A tryptophan in a loop was the landmark of the binding site on this bacterial target, an Activator of Hsp90 ATPase homologue 1/2-like C-terminal domain-containing protein. Variants of an 84-residue minibinder were ranked against it. All structures and outcomes here came from a predictive model, and real binding may differ.

Target sequence: MPRNGSAATAASGSRASIVSTPTCRTSSARRNAMPASASASEPLADRTFVITRTFDAPARLLFEAYSKPEHLLKWFGPVGWPLTLCEVDFRVGGRFRFAMTGPGGQQDTPFGGTYREIVPNRRIVFDNAFETPGAPQMVMTVTFEEKDGRTTLTLHTLFASVAMKEEYLGLGFEEGTNSGFDQLADVVAALAGRAG

Starting binder: MEELQRELDEFGEFLESLVPEKFEEALAMYKRLAERMKREVEEEVAKISSKEEAEKKRRRLMGYFGFQLLQYLPEIKAKIVLSQ

Backbone model:
Amino acid sequence: MPRNGSAATAASGSRASIVSTPTCRTSSARRNAMPASASASEPLADRTFVITRTFDAPARLLFEAYSKPEHLLKWFGPVGWPLTLCEVDFRVGGRFRFAMTGPGGQQDTPFGGTYREIVPNRRIVFDNAFETPGAPQMVMTVTFEEKDGRTTLTLHTLFASVAMKEEYLGLGFEEGTNSGFDQLADVVAALAGRAG
Amino acid sequence: MEELQRELDEFGEFLESLVPEKFEEALAMYKRLAERMKREVEEEVAKISSKEEAEKKRRRLMGYFGFQLLQYLPEIKAKIVLSQ
């Protein structure tokens, strides 16, 4: 049944094709997988995690370190997991694609997404997911607030579900992110010395 | 931590040949490795008297080993959903 452009589908298209007729029993049986509708209805605050870190650097250097492959290759990811694939189209609507190489020399599953907002020296919003089929997406917001030559970086991560958030936190998401920020501190210190 | 790394490598190999009959086993192995990682990281951190250095070590170890497990999680769950 072809259906593009119908006024009735425009008014109720997202709900009508799903709700009234085919009820899939398997949707209620997906307890150990993210239920699509239940996860989407969970409050944003319960699915959000915030990491805050202060750097001895101006906001423009932290922003630059997020925007260029030459910097990202040096710092992005936890210590011991160098970024070895780094494709960046740093503009609103542009995409990024990263992959890390682990201790055994294997390049891991790529992950990436789209830049949704870019406000120079202040804010970057992007979505992010592993390139595994069905992998859940998260939305990350990085903000930079500079005061007296120091900058507070805040990373808001909106997870697809509470379950995803709990799994990531239980596996060291905060620790891994902060170990990457330890590397970011080194990068911006080096940039400040050259810009001197 | 060498034993943990070897078991993580073996888990990666196990997942390469994952079949539907083994999905519950894969999740059980995943959970056991995650709990073991957390326990062994805390054991290593407990050897460090400086609070600042202990926290820095925790960040490194949790990030290093936790990422290895995190990358497998979406694949396991996607395979379970598609098989049901």
């Amino acid at each position: 049944m072809p259906r593009n452009g119908s006024a009735a589908t425009a008014a109720s298209g997202s709900r009508a094709s799903i709700v009234s007729t085919p009820t899939c029993r398997t949707s209620s049986a997906r307890r150990n997988a993210m239920p699509a509708s239940a996860s989407a209805s969970e409050p944003l605050a319960d699915r959000t995690f915030v990491i805050t870190r202060t750097f001895d650097a101006p906001a423009r250097l932290l922003f630059e370190a997020y925007s260029k492959p030459e910097h990202l290759l040096k710092w992005f990811g936890p210590v011991g997991w160098p970024l070895t694939l780094c494709e960046v189209d740093f503009r609103v609507g542009g995409r990024f694609r990263f992959a890390m190489t682990g201790p055994g020399g294997q390049q891991d599953t790529p992950f990436g997404g789209t830049y949704r907002e870019i406000v120079p020296n202040r804010r970057i919003v992007f979505d992010n997911a592993f390139e595994t089929p069905g992998a859940p997406q998260m939305v990350m917001t990085v903000t930079f607030e500079e005061k007296d030559g120091r900058t507070t970086l805040t990373l808001h991560t909106l997870f697809a579900s509470v379950a995803m958030k709990e799994e990531y936190l239980g596996l060291g998401f905060e620790e891994g992110t902060n170990s990457g920020f330890d590397q970011l501190a080194d990068v911006v210190a080096a940039l400040a010395g050259r810009a001197g | 931590m060498e034993e943990l790394q070897r078991e993580l490598d073996e888990f990666g190999e196990f997942l390469e040949s994952l079949v539907p009959e083994k999905f519950e086993e894969a999740l059980a192995m995943y959970k056991r490795l995650a709990e073991r990682m957390k326990r062994e990281v805390e054991e290593e951190v407990a050897k460090i008297s400086s609070k600042e250095e202990a926290e820095k070590k925790r960040r490194r170890l949790m990030g290093y080993f936790g990422f290895q497990l995190l990358q497998y999680l979406p694949e396991i769950k996607a395979k379970i959903v598609l098989s049901q």

The binder's third helix supplied most of the starting interface. Its Tyr64, Phe67 and Gln68 gathered around the target's Trp81, its Leu69 and Leu70 lay against target Leu171, and its Arg59 and Lys77 formed salt bridges with target Asp182 and Glu167, respectively. Each variant was made from the incumbent, the best design so far, and mutations were carried forward only when the variant outranked it.

## Variant 1: R60D

The R60D variant ranked higher and became the incumbent. Binder Arg60 had rested against target Val79. Aspartate kept that contact and added a hydrogen bond to target Ser179, although it lay near the like charge of target Asp182. The binder shifted, and its Lys56 formed a salt bridge with Asp182. The shorter side chain may simply have fitted better.

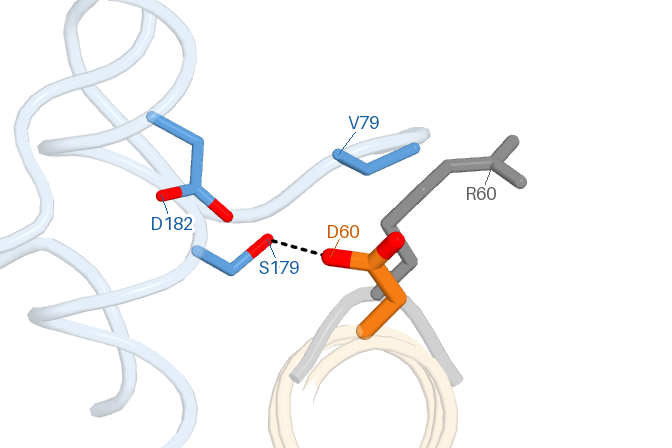
R60D beside target Val79, Ser179 and Asp182, with the old side chain in gray, the new one in orange and target residues in blue. Here and below, any dashes link polar atoms that lie close in one sampled model; the text follows the consensus of the predictions, so the two can differ.

## Variant 2: D60W

D60W was expected to reduce affinity greatly. Tryptophan touched target Val79 and Ser179 and hydrogen-bonded to Asp182, but the bond to Ser179 and the salt bridge from binder Lys56 disappeared. The large ring was probably hard to accommodate here.

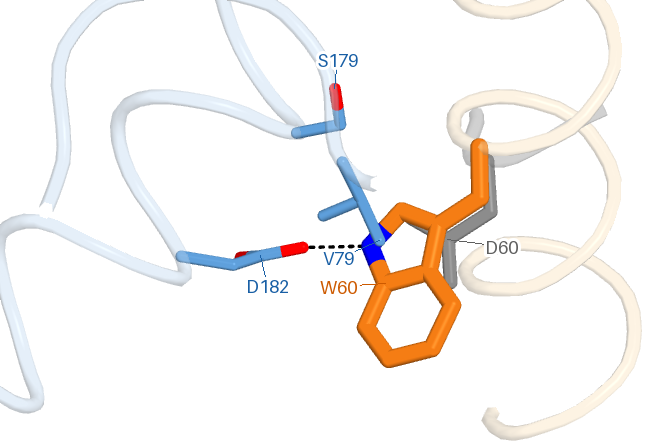
D60W with target Val79, Ser179 and Asp182.

## Variant 3: R59E and L70Y

Together, R59E and L70Y gave a design inferior by the score. Glutamate at binder position 59 replaced a salt bridge to target Asp182 with a meeting of like charges, and lost contact with target Ser179. Tyrosine at 70 kept leucine's contacts with target Tyr168 and Leu171 and added Ala7. Repulsion was a plausible cause, but neither mutation was tested alone.

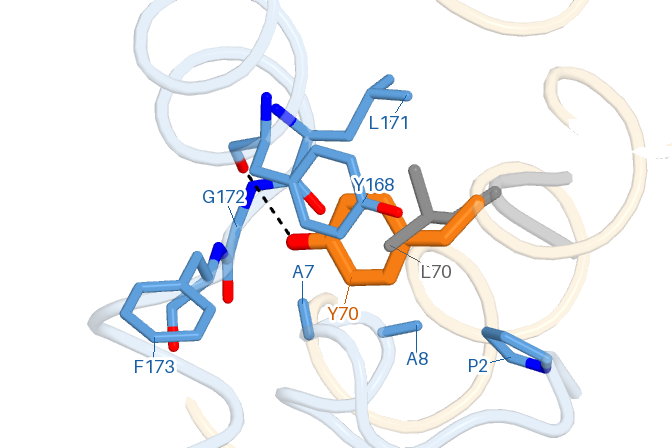
L70Y among target Ala7, Tyr168 and Leu171.

## Variant 4: D60G and A78S

With D60G and A78S, the ranking hardly moved. Glycine only grazed target Pro78, Val79 and Ser179, while binder residue 78 stayed in faint contact with target Pro133. The hydrogen bond to Ser179 was lost, as were binder Lys56's salt bridge and binder Tyr64's backbone hydrogen bond to target Trp81. This tolerance suggested that R60D had helped more by removing arginine than by adding polar bonds.

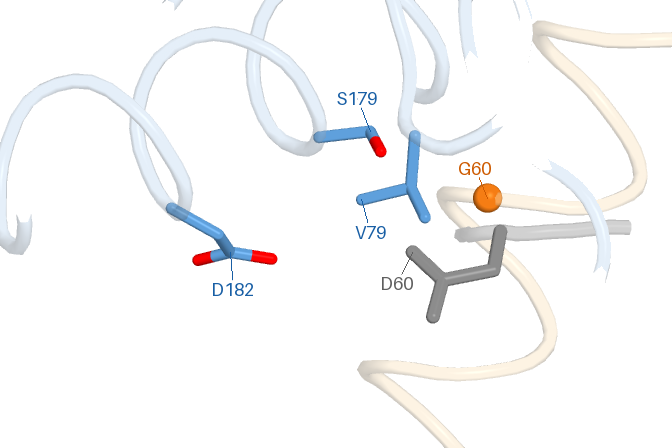
D60G near target Val79, Ser179 and Asp182.

## Variant 5: F67Y

F67Y ranked about level with the incumbent. Like binder Phe67, tyrosine lay against target Trp81 and Met100. It also formed hydrogen bonds to target Asp108 and the backbone of Ser14, which perhaps only repaid the cost of taking its hydroxyl out of water.

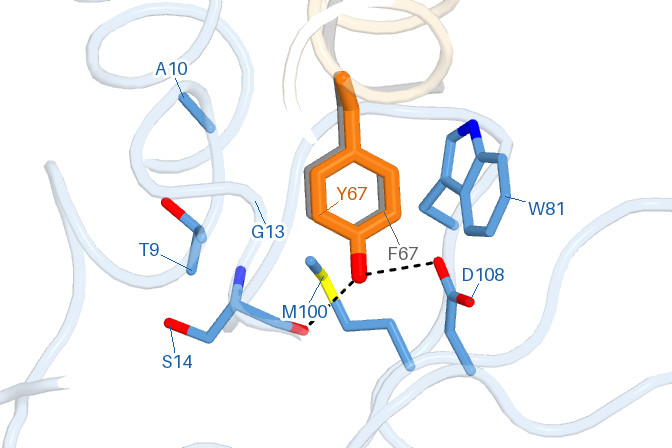
F67Y with target Ser14, Trp81, Met100 and Asp108.

## Variant 6: Q68E and A78S

The pairing of Q68E with A78S was expected to leave affinity much as it was. Binder Gln68 had leaned on target Trp81, which glutamate merely brushed. Serine at 78, like alanine, scarcely reached target Thr132 and Pro133. Neither original side chain appeared essential.

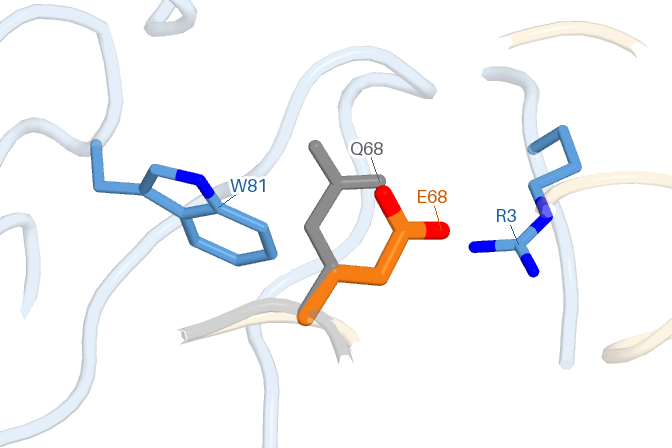
Q68E beside target Arg3 and Trp81.

## Variant 7: Y30H

Y30H, in the binder's second helix, was superior by the score and was carried forward. Tyrosine had only skimmed target Leu171, whereas histidine settled against it as the binder repositioned. The smaller ring may have allowed a closer approach to this target helix.

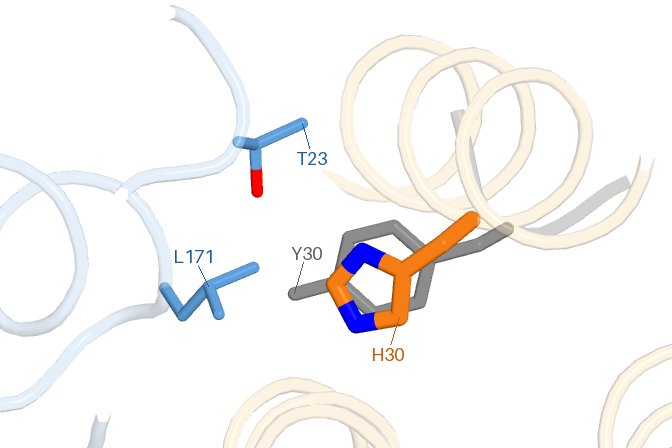
Y30H with target Thr23 and Leu171.

## Variant 8: L27I and K77N

Combining L27I and K77N made no clear difference to the rank. Binder residue 27 had no lasting target contact in either form. Asparagine at 77 gave up the salt bridge to target Glu167 and met target Ile18, while binder Lys38 left target Gly170. The bridge seemed dispensable, or its loss was offset.

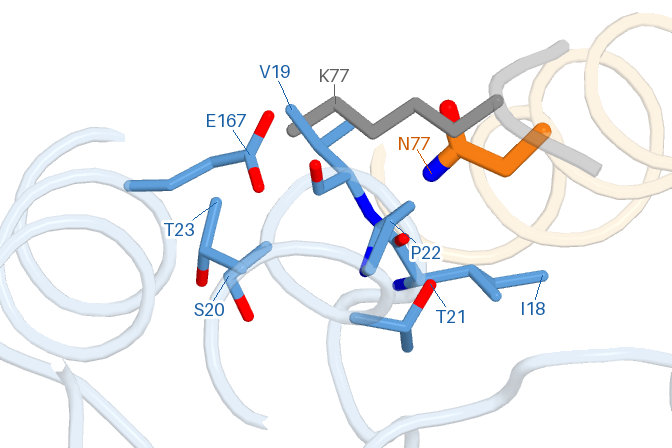
K77N with target Ile18 and Glu167.

## Variant 9: G66Y and L69V

The variant carrying G66Y and L69V was expected to be a much weaker binder. Binder Gly66 had lain just within reach of target Leu171, and tyrosine pressed against both that residue and Gly172. Valine at 69 still touched Leu171. Binder Phe67 gained target Phe130, but binder Lys38 and Met62 parted from target Gly170 and Gly172, respectively. The added ring may have wedged these surfaces apart, although the shorter valine could also have contributed.

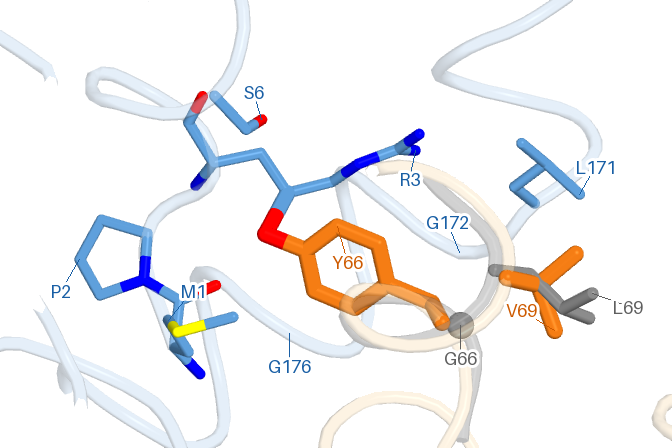
G66Y and L69V near target Leu171, Gly172 and Gly176.

## Variant 10: F67Q and Q68N

F67Q with Q68N ranked roughly alongside the incumbent. Glutamine preserved phenylalanine's contacts with target Trp81 and Met100, and asparagine at 68 stayed against Trp81. An aromatic ring at binder position 67 was apparently not required.

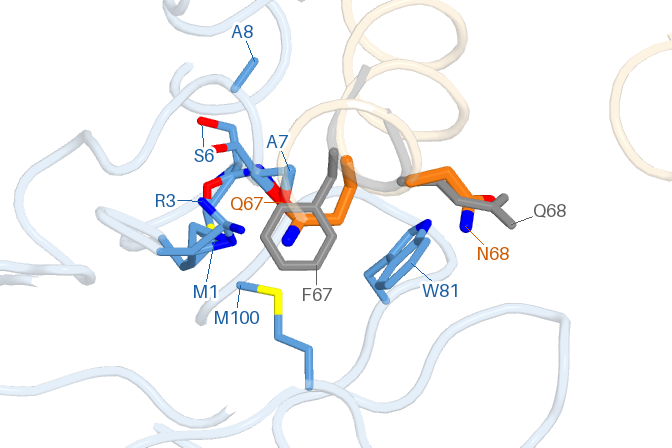
F67Q and Q68N with target Met1, Arg3, Trp81 and Met100.

## Variant 11: F67Y

Made this time in the binder containing His30, F67Y was neither superior nor inferior by the score. The ring remained on target Trp81 and Met100 and exchanged target Ala8 and Ala10 for Phe130, seemingly an even trade of nonpolar surface.

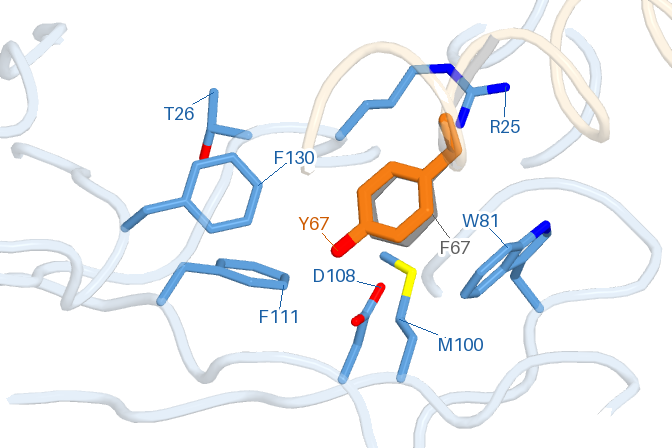
F67Y among target Trp81, Met100 and Phe130.

## Variant 12: L70D

L70D ranked far lower. Binder Leu70 had nestled against target Ala8, Tyr168 and Leu171. Aspartate still met Tyr168 and Leu171, but the binder moved and its Pro74 lost target Phe130 and Thr132. The likely penalty was a carboxylate placed against a largely hydrophobic patch, which offered little to replace the water around the charge.

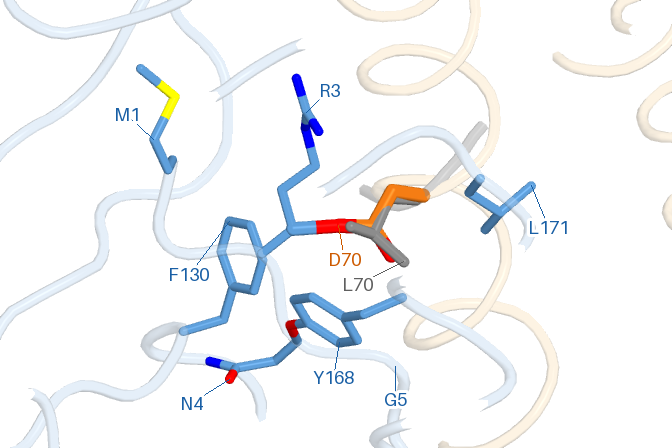
L70D with target Phe130, Tyr168 and Leu171.

## Variant 13: G66Y

On its own, G66Y ranked worse than the incumbent. Where glycine had hardly touched the target, tyrosine reached its Tyr168, Leu171, Gly172 and Phe173. However, binder Arg59 lost target Glu175, and binder Met62 again lost target Gly172, so glycine probably served by leaving room. The larger drop in variant 9 implied that L69V had added harm, at least alongside this tyrosine.

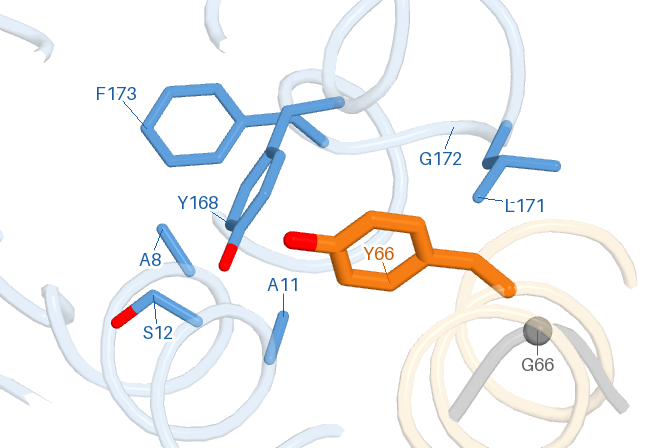
G66Y beside target Tyr168, Leu171, Gly172 and Phe173.

## Variant 14: Q71Y

Little change in affinity was predicted for Q71Y. Binder Gln71 had lain on target Phe130, whereas tyrosine met target Asp108 and Thr109. The new contacts may have only compensated for the old.

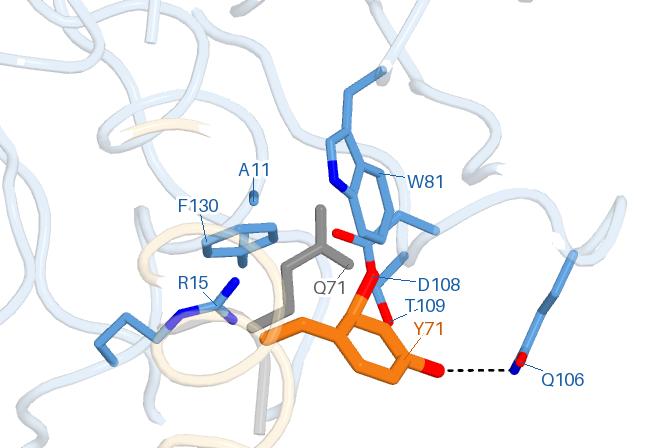
Q71Y with target Asp108, Thr109 and Phe130.

## Variant 15: Q71I and P74L

Q71I and P74L together were expected to enhance affinity, and both passed into the incumbent. The new side chains contacted target Phe130, as their predecessors had, though residue 74 let go of target Thr132. In the adjusted pose, binder Phe67 and Leu70 also reached Phe130 and binder Ala78 met target Pro133, while binder Met62 left target Gly172. Fuller hydrophobic cover for Phe130 could explain the gain, as could removing a proline from the helix. The mutations' separate shares were unknown.

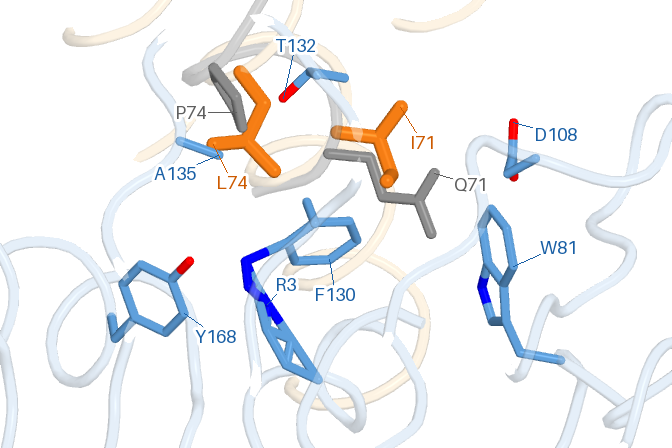
Q71I and P74L near target Trp81, Phe130 and Thr132.

## Variant 16: F67M and L73R

The F67M and L73R variant held about the same rank. Methionine kept target Trp81 and Met100 and gained Pro78, but lost Ala7, Ala8 and Phe130. Binder Leu73 had touched target Glu167, and arginine formed a salt bridge with it while binder Lys77 lost its own. In effect, the ion pair changed hands.

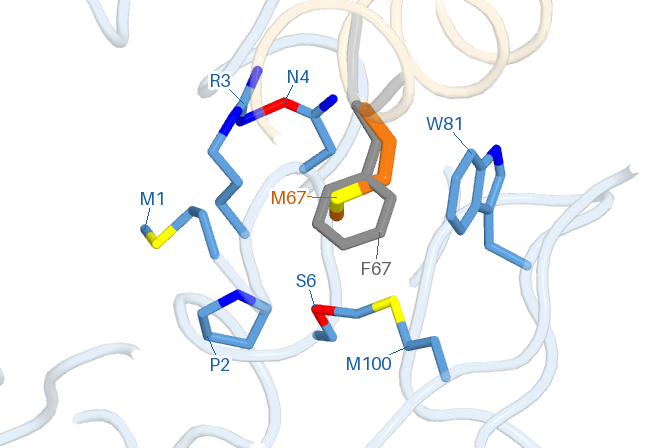
F67M beside target Trp81 and Met100.

## Variant 17: F67Y

In the binder now bearing Ile71 and Leu74, F67Y left the ranking essentially unchanged. Tyrosine retained target Trp81, Met100 and Phe130 and dropped Ala7 and Ala8. Contacts near the target's amino terminus varied throughout the series and probably counted for little.

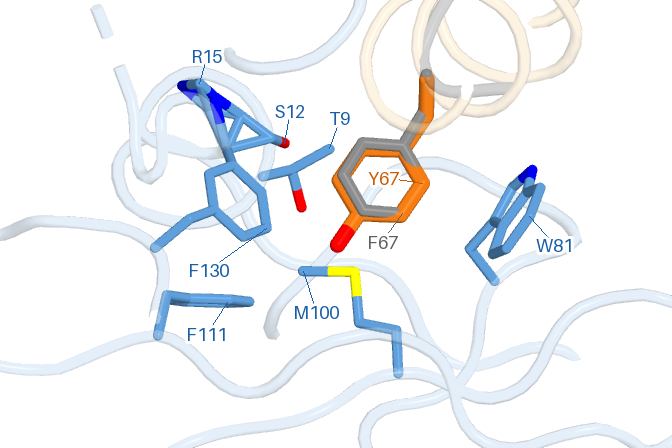
F67Y with target Trp81, Met100, Phe111 and Phe130.

## The resulting design

The best design was variant 15, which carried Y30H, R60D, Q71I and P74L. It ranked far better than the start, and its interface was predicted with confidence.

Final binder: MEELQRELDEFGEFLESLVPEKFEEALAMHKRLAERMKREVEEEVAKISSKEEAEKKRRDLMGYFGFQLLIYLLEIKAKIVLSQ

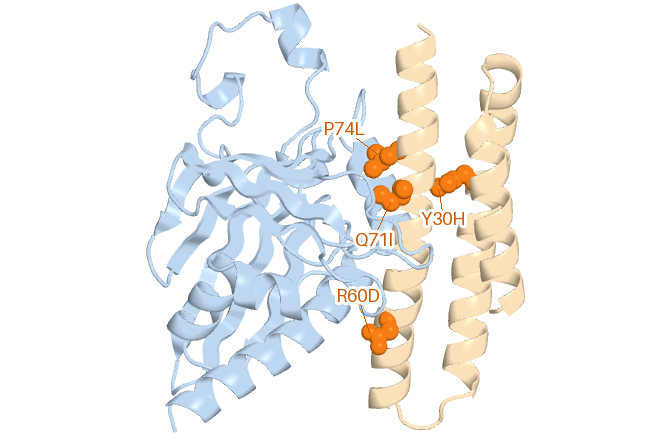
The final complex, with the target in pale blue, the binder in pale orange and the Y30H, R60D, Q71I and P74L side chains as orange spheres.

## What the target wanted

The predictions favored a hydrophobic helical face, with binder Leu70, Ile71 and Leu74 on target Phe130 and binder Leu69 and Leu70 on target Leu171, joined there by the compact ring of His30. Binder Tyr64, never varied, lay on target Trp81. Beside it, binder position 67 accepted tyrosine and, in paired mutations, glutamine or methionine. Around target Ser179 and Asp182, the favored binder offered a small residue at 60 and positive charges at 56 and 59, whereas its salt bridge to target Glu167 appeared optional.

The predictions argued against bulk at binder positions 60 and 66 and against a negative charge at 70. Less certainly, because the evidence came from paired mutations, they also disfavored reversing the charge at 59 or shortening the leucine at 69.